# Designing a minibinder for a DUF3343 domain-containing protein

The target is a DUF3343 domain-containing protein from Gammaproteobacteria.

Target sequence: MSQIKQKIMELVKMAHNYLFLFHEQYAVKKLQQQLQQDNFSAKIIDAPRKISSECELAISIYFSDDEIYKQYINDNVRAVYKIDSNHFDVLWKDEF

Starting binder sequence: MSRAVRRLIRAIRSEARELRRARRSAGERAIERFLRQMVGALVMALDEGEIEEREEREELIDVMEEVIEDVLERFERQ

The two are predicted to dock like this:
Amino acid sequence: MSQIKQKIMELVKMAHNYLFLFHEQYAVKKLQQQLQQDNFSAKIIDAPRKISSECELAISIYFSDDEIYKQYINDNVRAVYKIDSNHFDVLWKDEF
Amino acid sequence: MSRAVRRLIRAIRSEARELRRARRSAGERAIERFLRQMVGALVMALDEGEIEEREEREELIDVMEEVIEDVLERFERQ
Repeated sequence: MSQIKQKIMELVKMAHNYLFLFHEQYAVKKLQQQLQQDNFSAKIIDAPRKISSECELAISIYFSDDEIYKQYINDNVRAVYKIDSNHFDVLWKDEF
Repeated sequence: MSRAVRRLIRAIRSEARELRRARRSAGERAIERFLRQMVGALVMALDEGEIEEREEREELIDVMEEVIEDVLERFERQ
């Protein structure tokens, strides 16, 4: 197996799904556009009921690096979760 | 071959055109951006069940590898 193919397969293995929740729904599209400008594939979804009691939108994105999500936390972000086999791990929450 | 896999192969080859335009001095960053985008799209499709067969996943990985190899050979000729 070539070194390039081995690297691609490693990145696939390391990729995890991250969910961003927002204080206000107008901010969802803004973060999606920023992520697209940074060459990430981001999807707008309905927030899972397990982590949200309200009808709200979330950003779903896959990162192969476990620190990159921190760069996208701003005043509009309410919470960040990491999804692993239907388990939602809270990575960060805005106290307010 | 499934419709999602055909769309992904087309996307990979479309992004490859931009990667081939990169100068050698920016080549590593351009390859990194290409991989972030295409691996993310691949994993999203895998988790949504749009890639059903192992052969389809392997073909997508092979196409990505082919693109990167072609670009690296081009950089060597600069």

Every structure here is computed, and every binding outcome is inferred from those models, with nothing measured.

## Valine 39 to leucine

What happens when Val39, in the binder's second helix, becomes leucine? The mutant is predicted to be strongly deleterious, so the starting design remains the baseline. Valine nestles against the target's Leu11 and Val12, whereas the mutant cannot be placed reliably on the target. Leucine is equally hydrophobic but branches farther from the backbone, which suggests that shape matters here.

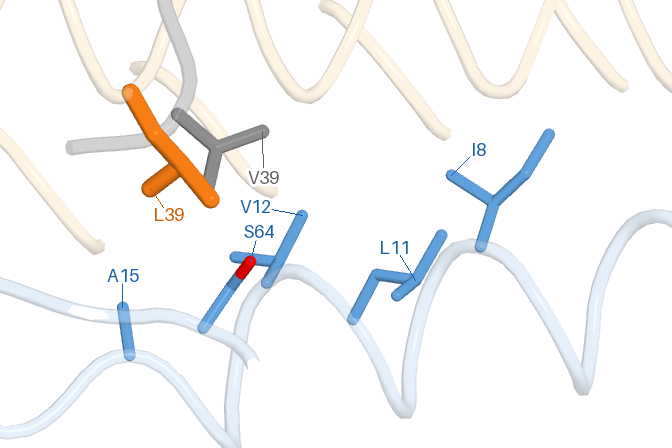
Valine 39 to leucine near target Ile8, Leu11 and Val12, with the old side chain gray, the new one orange and the target blue. Each close-up shows one of several predicted models, with close polar atoms joined by dashes; a bond that most other predictions lack is treated as absent in the text.

## Glutamate 48 to lysine, glutamate 65 to phenylalanine, glutamate 69 to aspartate

How does the binder fare with these glutamates replaced across its second and third helices? It ranks far worse, and the baseline stays. Glu48 forms a salt bridge with target Lys43, Glu65 hydrogen-bonds to target Ser2 and touches Ile4, and Glu69 only grazes those last two. The mutant has no dependable binding mode. Lysine facing lysine could repel, and phenylalanine cannot supply the hydrogen bond, but no mutation can be blamed individually.

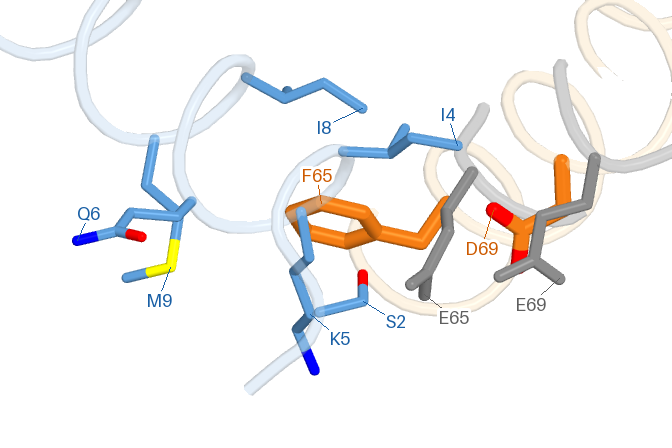
Glutamate 65 to phenylalanine and glutamate 69 to aspartate, overlaid on the earlier pose near target Ser2, Ile4 and Lys5.

## Glutamate 65 to lysine

What does lysine alone do at this third-helix position? Predicted affinity falls sharply, and the mutation is dropped. The model no longer settles on a complex. Lysine cannot accept a hydrogen bond from target Ser2 as glutamate can, and it brings positive charge near target Lys5. Either could contribute.

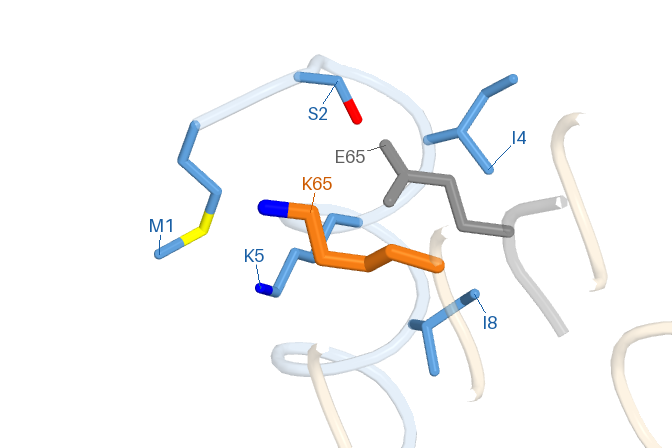
Glutamate 65 to lysine, overlaid on the earlier pose near target Ser2, Ile4 and Lys5.

## Glutamate 48 to threonine

Can threonine stand in for Glu48 in the second helix? The mutant comes out far behind in the prediction and is set aside. The salt bridge to target Lys43 gives way to a glancing contact, the binder shifts, and its Leu35 leaves target Leu11. Being both short and uncharged, threonine probably has little means of holding the lysine.

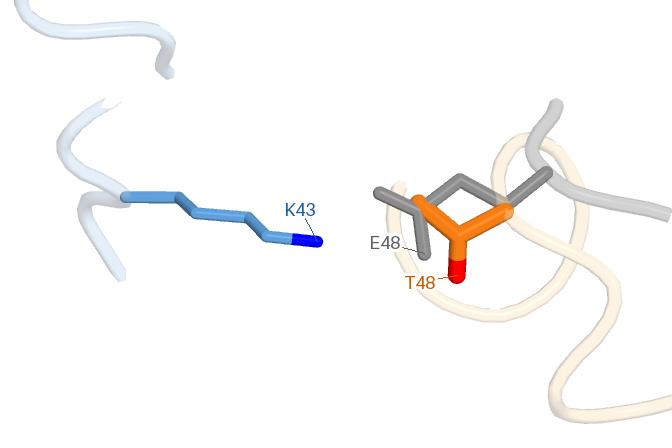
Glutamate 48 to threonine beside target Lys43.

## Aspartate 47 to alanine

And if the neighboring Asp47 becomes alanine? This is expected to hurt badly, so aspartate stays. It rests against target Tyr62 and hydrogen-bonds to it, and without it the binder's placement is uncertain. Alanine's methyl group cannot accept a bond from a tyrosine hydroxyl, a likely reason for the loss.

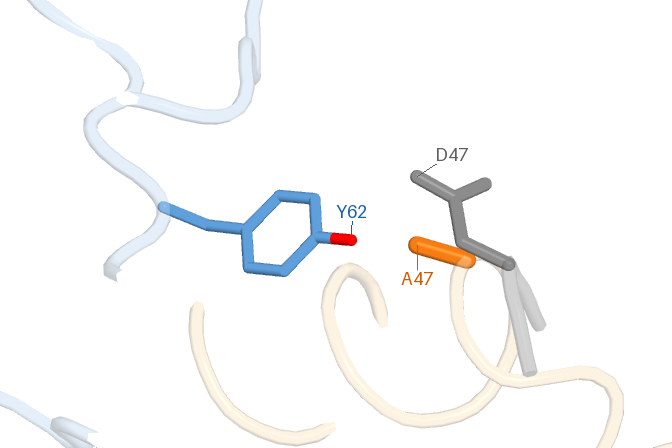
Aspartate 47 to alanine, overlaid on the earlier pose beside target Tyr62.

## Valine 39 to isoleucine, alanine 41 to methionine, glutamate 65 to glycine

What comes of two larger side chains in the second helix and a glycine in the third? The mutant ranks much worse and is discarded. In the baseline, Val39 meets target Leu11 and Val12, Ala41 brushes target Ser41, and Glu65 bonds to target Ser2. No convincing complex emerges for the mutant. Glycine removes that bond and tends to loosen helices, though its share of the damage is unknown.

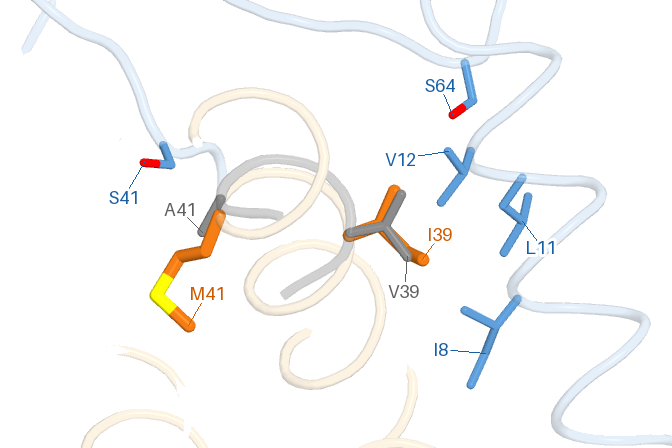
Valine 39 to isoleucine and alanine 41 to methionine near target Leu11, Val12 and Ser41.

## Valine 39 to lysine

How does lysine fare in place of Val39? It is predicted to be severely deleterious, and valine stays. The binder again lacks a trustworthy position. A long, charged side chain is probably a poor match for the hydrophobic patch of target Leu11 and Val12, since burying a charge without a partner is costly.

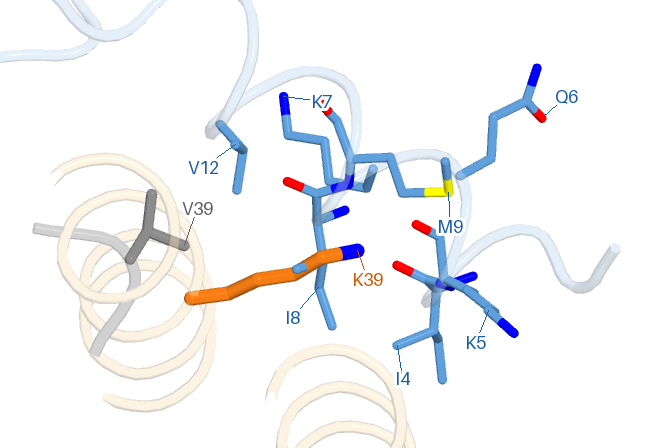
Valine 39 to lysine, overlaid on the earlier pose near target Lys7, Ile8 and Val12.

## Glycine 40 to serine

What if Gly40, in the second helix, gains a serine side chain? Predicted affinity rises greatly, and this mutant becomes the baseline. Glycine hardly reaches target Tyr62, but serine hydrogen-bonds to that residue's backbone and packs against target Phe40. Binder Arg36 also picks up contact with target Leu11. Serine appears to fill a small gap while giving an exposed backbone group a partner.

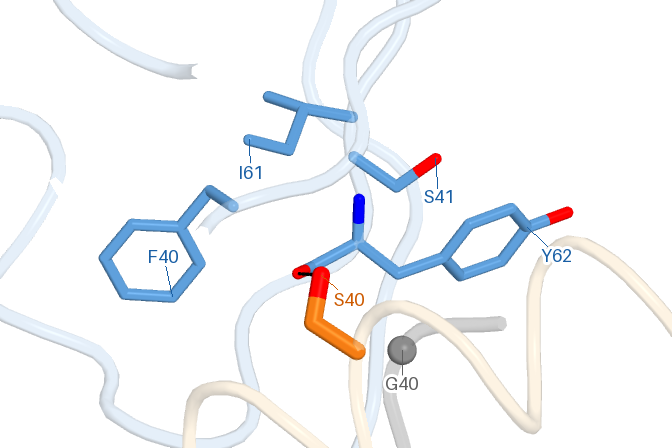
Glycine 40 to serine near target Phe40, Ile61 and Tyr62.

## Valine 39 to phenylalanine, glutamate 48 to methionine, methionine 64 to glycine

How does the new baseline take this trio, spread over its second and third helices? The mutant falls far behind in the prediction and is not kept. Its placement is unreliable. Phenylalanine may crowd target Leu11 and Val12, methionine cannot keep the salt bridge to target Lys43, and glycine removes the side chain that covers target Ile8. Their effects cannot be separated.

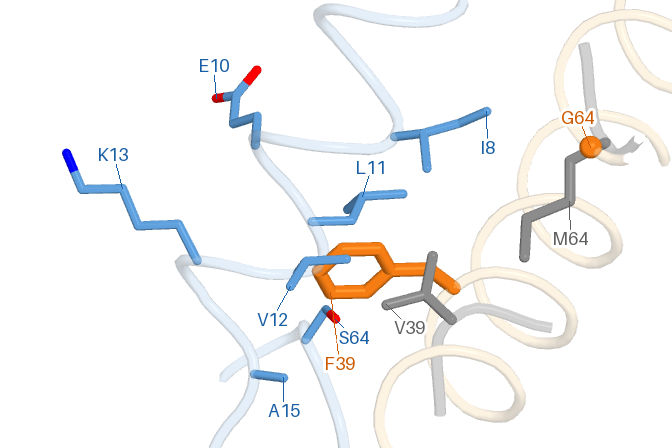
Valine 39 to phenylalanine and methionine 64 to glycine, overlaid on the earlier pose near target Ile8, Leu11 and Val12.

## Aspartate 47 to alanine, with Ser40 present

Does alanine at 47 behave differently now that the binder carries Ser40? It again ranks far worse, with no settled complex, so Asp47 remains. Serine's bond to the backbone of target Tyr62 apparently cannot replace the aspartate's hydrogen bond and packing with the same tyrosine.

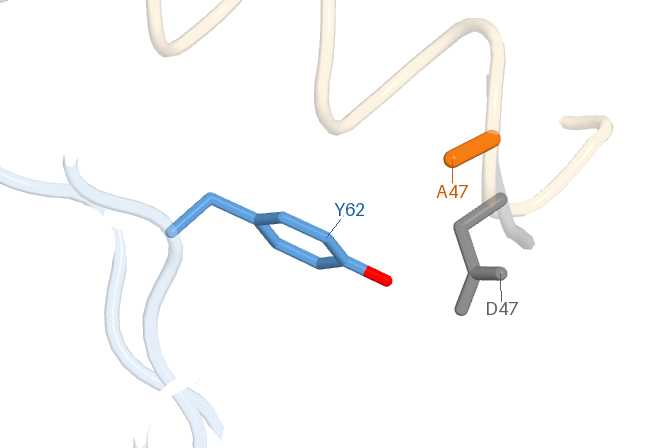
Aspartate 47 to alanine, overlaid on the earlier pose next to target Tyr62.

## Valine 5 to alanine, glutamate 15 to arginine, arginine 36 to histidine

What follows from two mutations in the first helix and one in the second? Together they are predicted to be beneficial, and all three enter the baseline. Binder position 5 makes no lasting target contact either way, and Arg15 touches and hydrogen-bonds to target Asn39 as glutamate does.

The clearest difference is at 36. Arginine lies near the like-charged target Lys7, touches Leu11 and bonds to the backbone of Ser64. Histidine keeps Leu11, bonds to target Ser64, and packs against it and the target's Asp65 and Ile68. Binder Arg33 also gains a salt bridge to target Asp38. Less repulsion and a closer fit could explain the gain, but histidine is not tested alone.

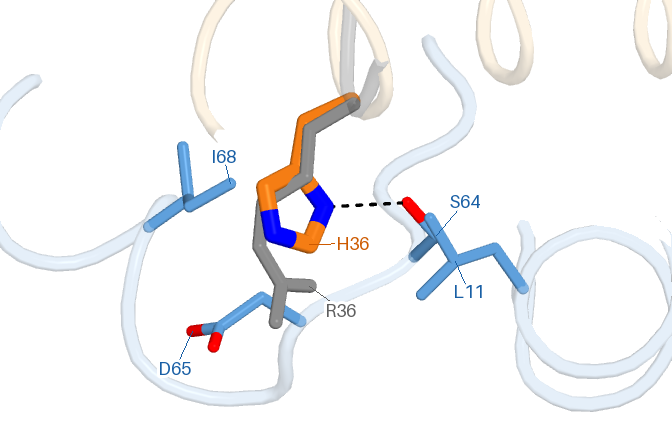
Arginine 36 to histidine among target Leu11, Ser64, Asp65 and Ile68.

## Glutamine 37 to asparagine

What does shortening Gln37 in the second helix do? The mutation is predicted to be neutral and is not adopted. Asparagine keeps the bond to the backbone of target Asp38 and the packing on Asn39, and adds a backbone bond to Asn39, but loses target Phe40. The binder's Arg33 salt bridge and His36's contact with target Ile68 also disappear. Gains and losses may cancel.

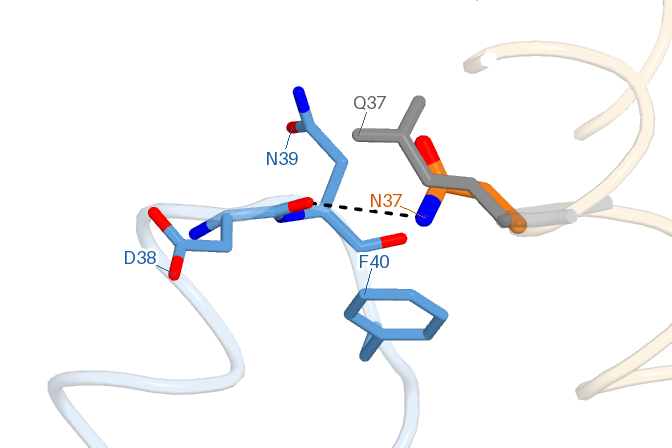
Glutamine 37 to asparagine beside target Asp38, Asn39 and Phe40.

## Methionine 44 to glutamine

Can a polar glutamine replace Met44 in the second helix? The mutant ranks about level, and the baseline stands. Methionine spans the target's Ser41, Ala42, Lys43 and Tyr62. Glutamine retains only Lys43 and Tyr62, while binder Val39 gains contact with target Ser64. Methionine's wider coverage seems dispensable.

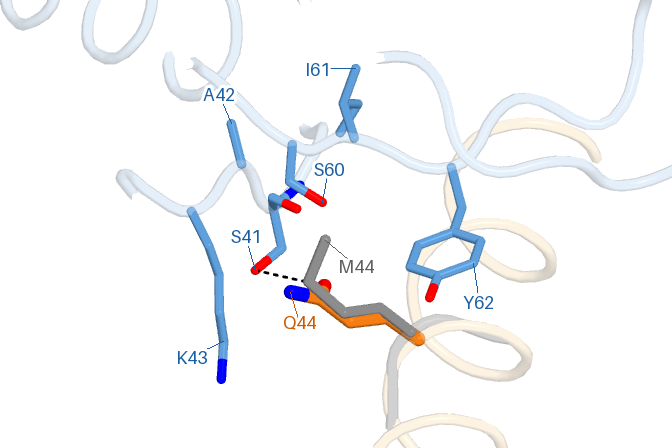
Methionine 44 to glutamine near target Ser41, Ala42, Lys43 and Tyr62.

## Isoleucine 68 to valine

What is the effect of trimming the binder's Ile68, in its third helix, to valine? This is expected to help, and Val68 joins the baseline. Both side chains pack against target Ile4, and binder His36 loses its contact with target Leu11. These contacts do not explain the improvement.

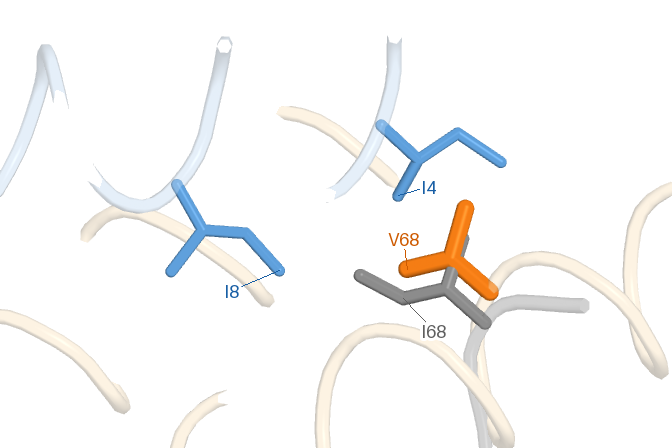
Isoleucine 68 to valine near target Ile4 and Ile8.

## Valine 39 to isoleucine

How does isoleucine at 39 fare on its own? Predicted affinity is essentially unchanged, so valine stays. Isoleucine keeps target Leu11 and Val12 and also reaches Ile8. Like valine, and unlike leucine, lysine or phenylalanine, it branches right next to the backbone, which may be the shape this patch accepts. The baseline has changed since those mutants, however, so the comparison is imperfect.

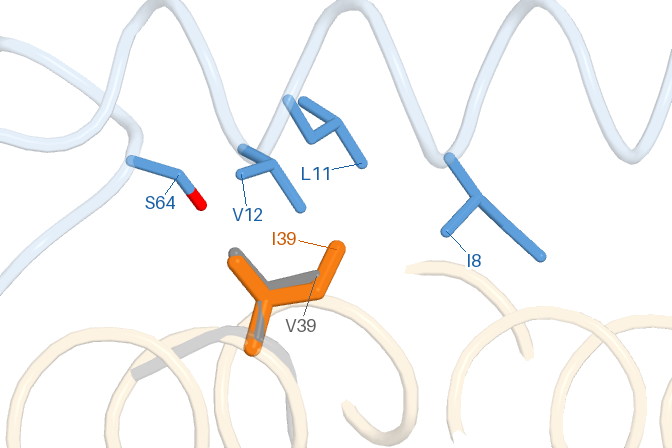
Valine 39 to isoleucine near target Ile8, Leu11 and Val12.

## Alanine 41 to asparagine, methionine 44 to glutamine, glutamate 48 to glutamine

What do three amides along the second helix achieve? The mutant comes out even in the prediction and is not carried forward. Where alanine only skims target Ser41, Asn41 bonds to the backbone of target Asn39 and Ser41. Gln44 trades most of methionine's packing for backbone bonds to target Ser41 and Ser60, keeping Tyr62. Gln48 still touches target Lys43 without a salt bridge, and binder Leu35 loses target Leu11. The new bonds may offset these losses, so the charge at 48 is not always essential.

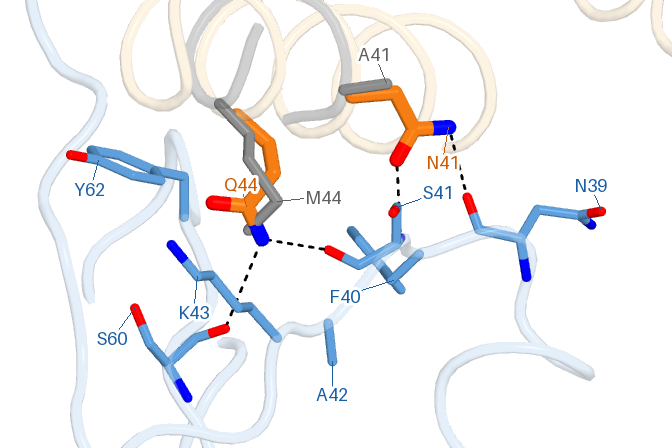
Alanine 41 to asparagine and methionine 44 to glutamine near target Asn39, Ser41, Ser60 and Tyr62.

## Glutamine 37 to asparagine, with Val68 present

Does asparagine at 37 act differently alongside Val68? It is again predicted to be neutral, and glutamine stays. It keeps the target's Asp38 backbone bond and Asn39 contact but loses Phe40. Binder His36 gives up its bond to target Ser64 and contact with Asp65, and touches target Leu11 as binder Leu35 leaves it. Either amide seems adequate for this loop.

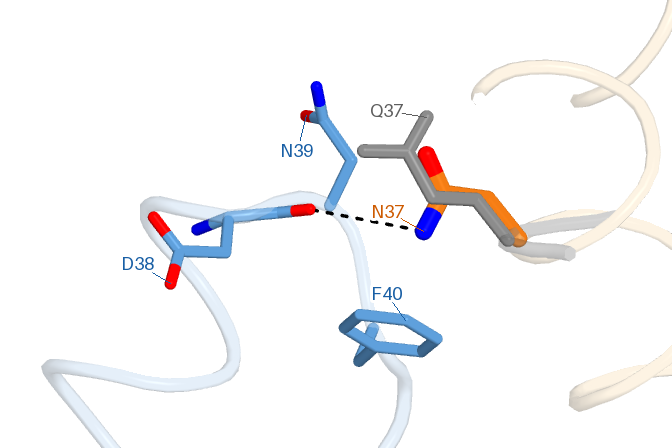
Glutamine 37 to asparagine near target Asp38, Asn39 and Phe40.

## Arginine 20 to alanine, leucine 46 to alanine, glutamate 48 to aspartate

What happens when these side chains in the first and second helices all shrink? The mutant ranks about the same, leaving the baseline in place. Positions 20 and 46 have no persistent target contact before or after. Asp48 preserves both the packing and the salt bridge with target Lys43, suggesting that a short side chain can serve if it is acidic. Binder Met44 gains target Ile61, while Leu35 loses target Leu11 and His36 loses its Ser64 bond and Asp65 contact.

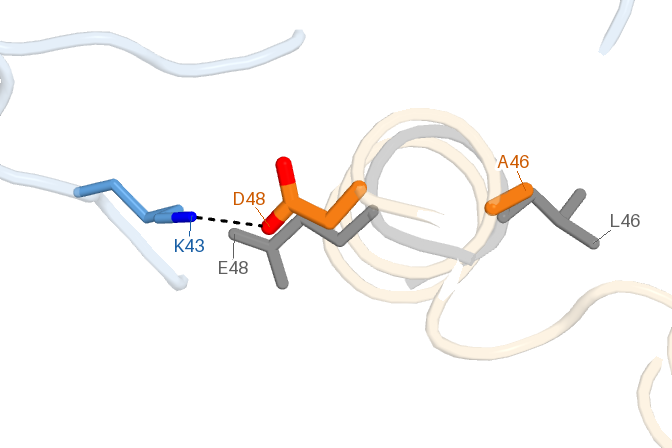
Glutamate 48 to aspartate and leucine 46 to alanine, with target Lys43.

## Methionine 44 to lysine

How does a positive charge at 44 fare? It is expected neither to help nor to hurt, and methionine stays. Of methionine's target contacts, lysine keeps only Tyr62. Binder Ser40 gains packing on that tyrosine, while Glu48 loses its packing on target Lys43. Methionine, glutamine and lysine can all lay a long chain against the tyrosine, which may be enough.

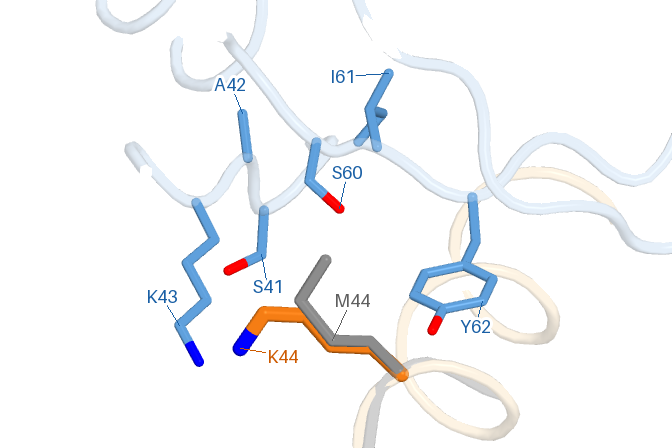
Methionine 44 to lysine near target Ser41, Lys43 and Tyr62.

## What this target wants from a binder

The best design carries valine 5 to alanine, glutamate 15 to arginine, arginine 36 to histidine, glycine 40 to serine and isoleucine 68 to valine. It ranks far better than the start, and its interface is predicted with confidence.

Final binder sequence: MSRAARRLIRAIRSRARELRRARRSAGERAIERFLHQMVSALVMALDEGEIEEREEREELIDVMEEVVEDVLERFERQ

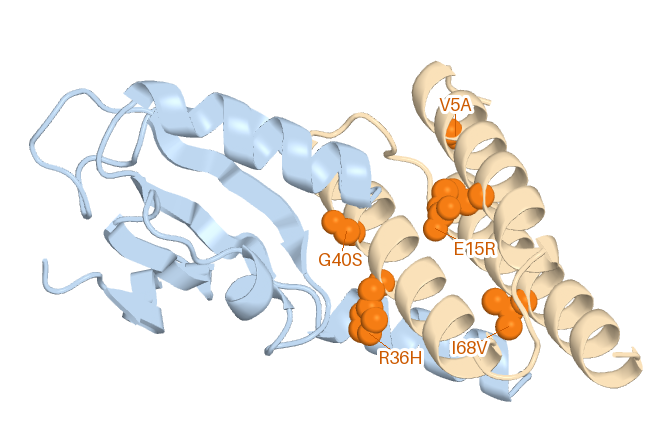
The final complex, with the target pale blue, the binder pale orange and side chains that differ from the start as orange spheres.

The predictions favor hydrophobic coverage of the target's Ile4, Ile8, Leu11 and Val12, supplied by the binder's Leu35, Val39, Val43, Ile61, Met64 and Val68. Position 39 suits valine or isoleucine, and 68 prefers valine to isoleucine.

Around target Tyr62, they favor a small hydrogen-bonding serine at binder position 40 and an aspartate at 47, while 44 accepts several long side chains. An amide at binder position 37 serves the target loop at Asp38. Histidine at 36 fits beside target Ser64, though its support comes from a combined mutant.

The favored binder also offers acids to the target's polar groups: Glu65 to Ser2, Glu58 and Asp62 (neither varied here) to Lys5, and glutamate or aspartate at 48 to Lys43, with glutamine tolerated there in one combination. The predictions argue against leucine or lysine at 39, a bare glycine at 40, alanine at 47, threonine at 48 and lysine at 65.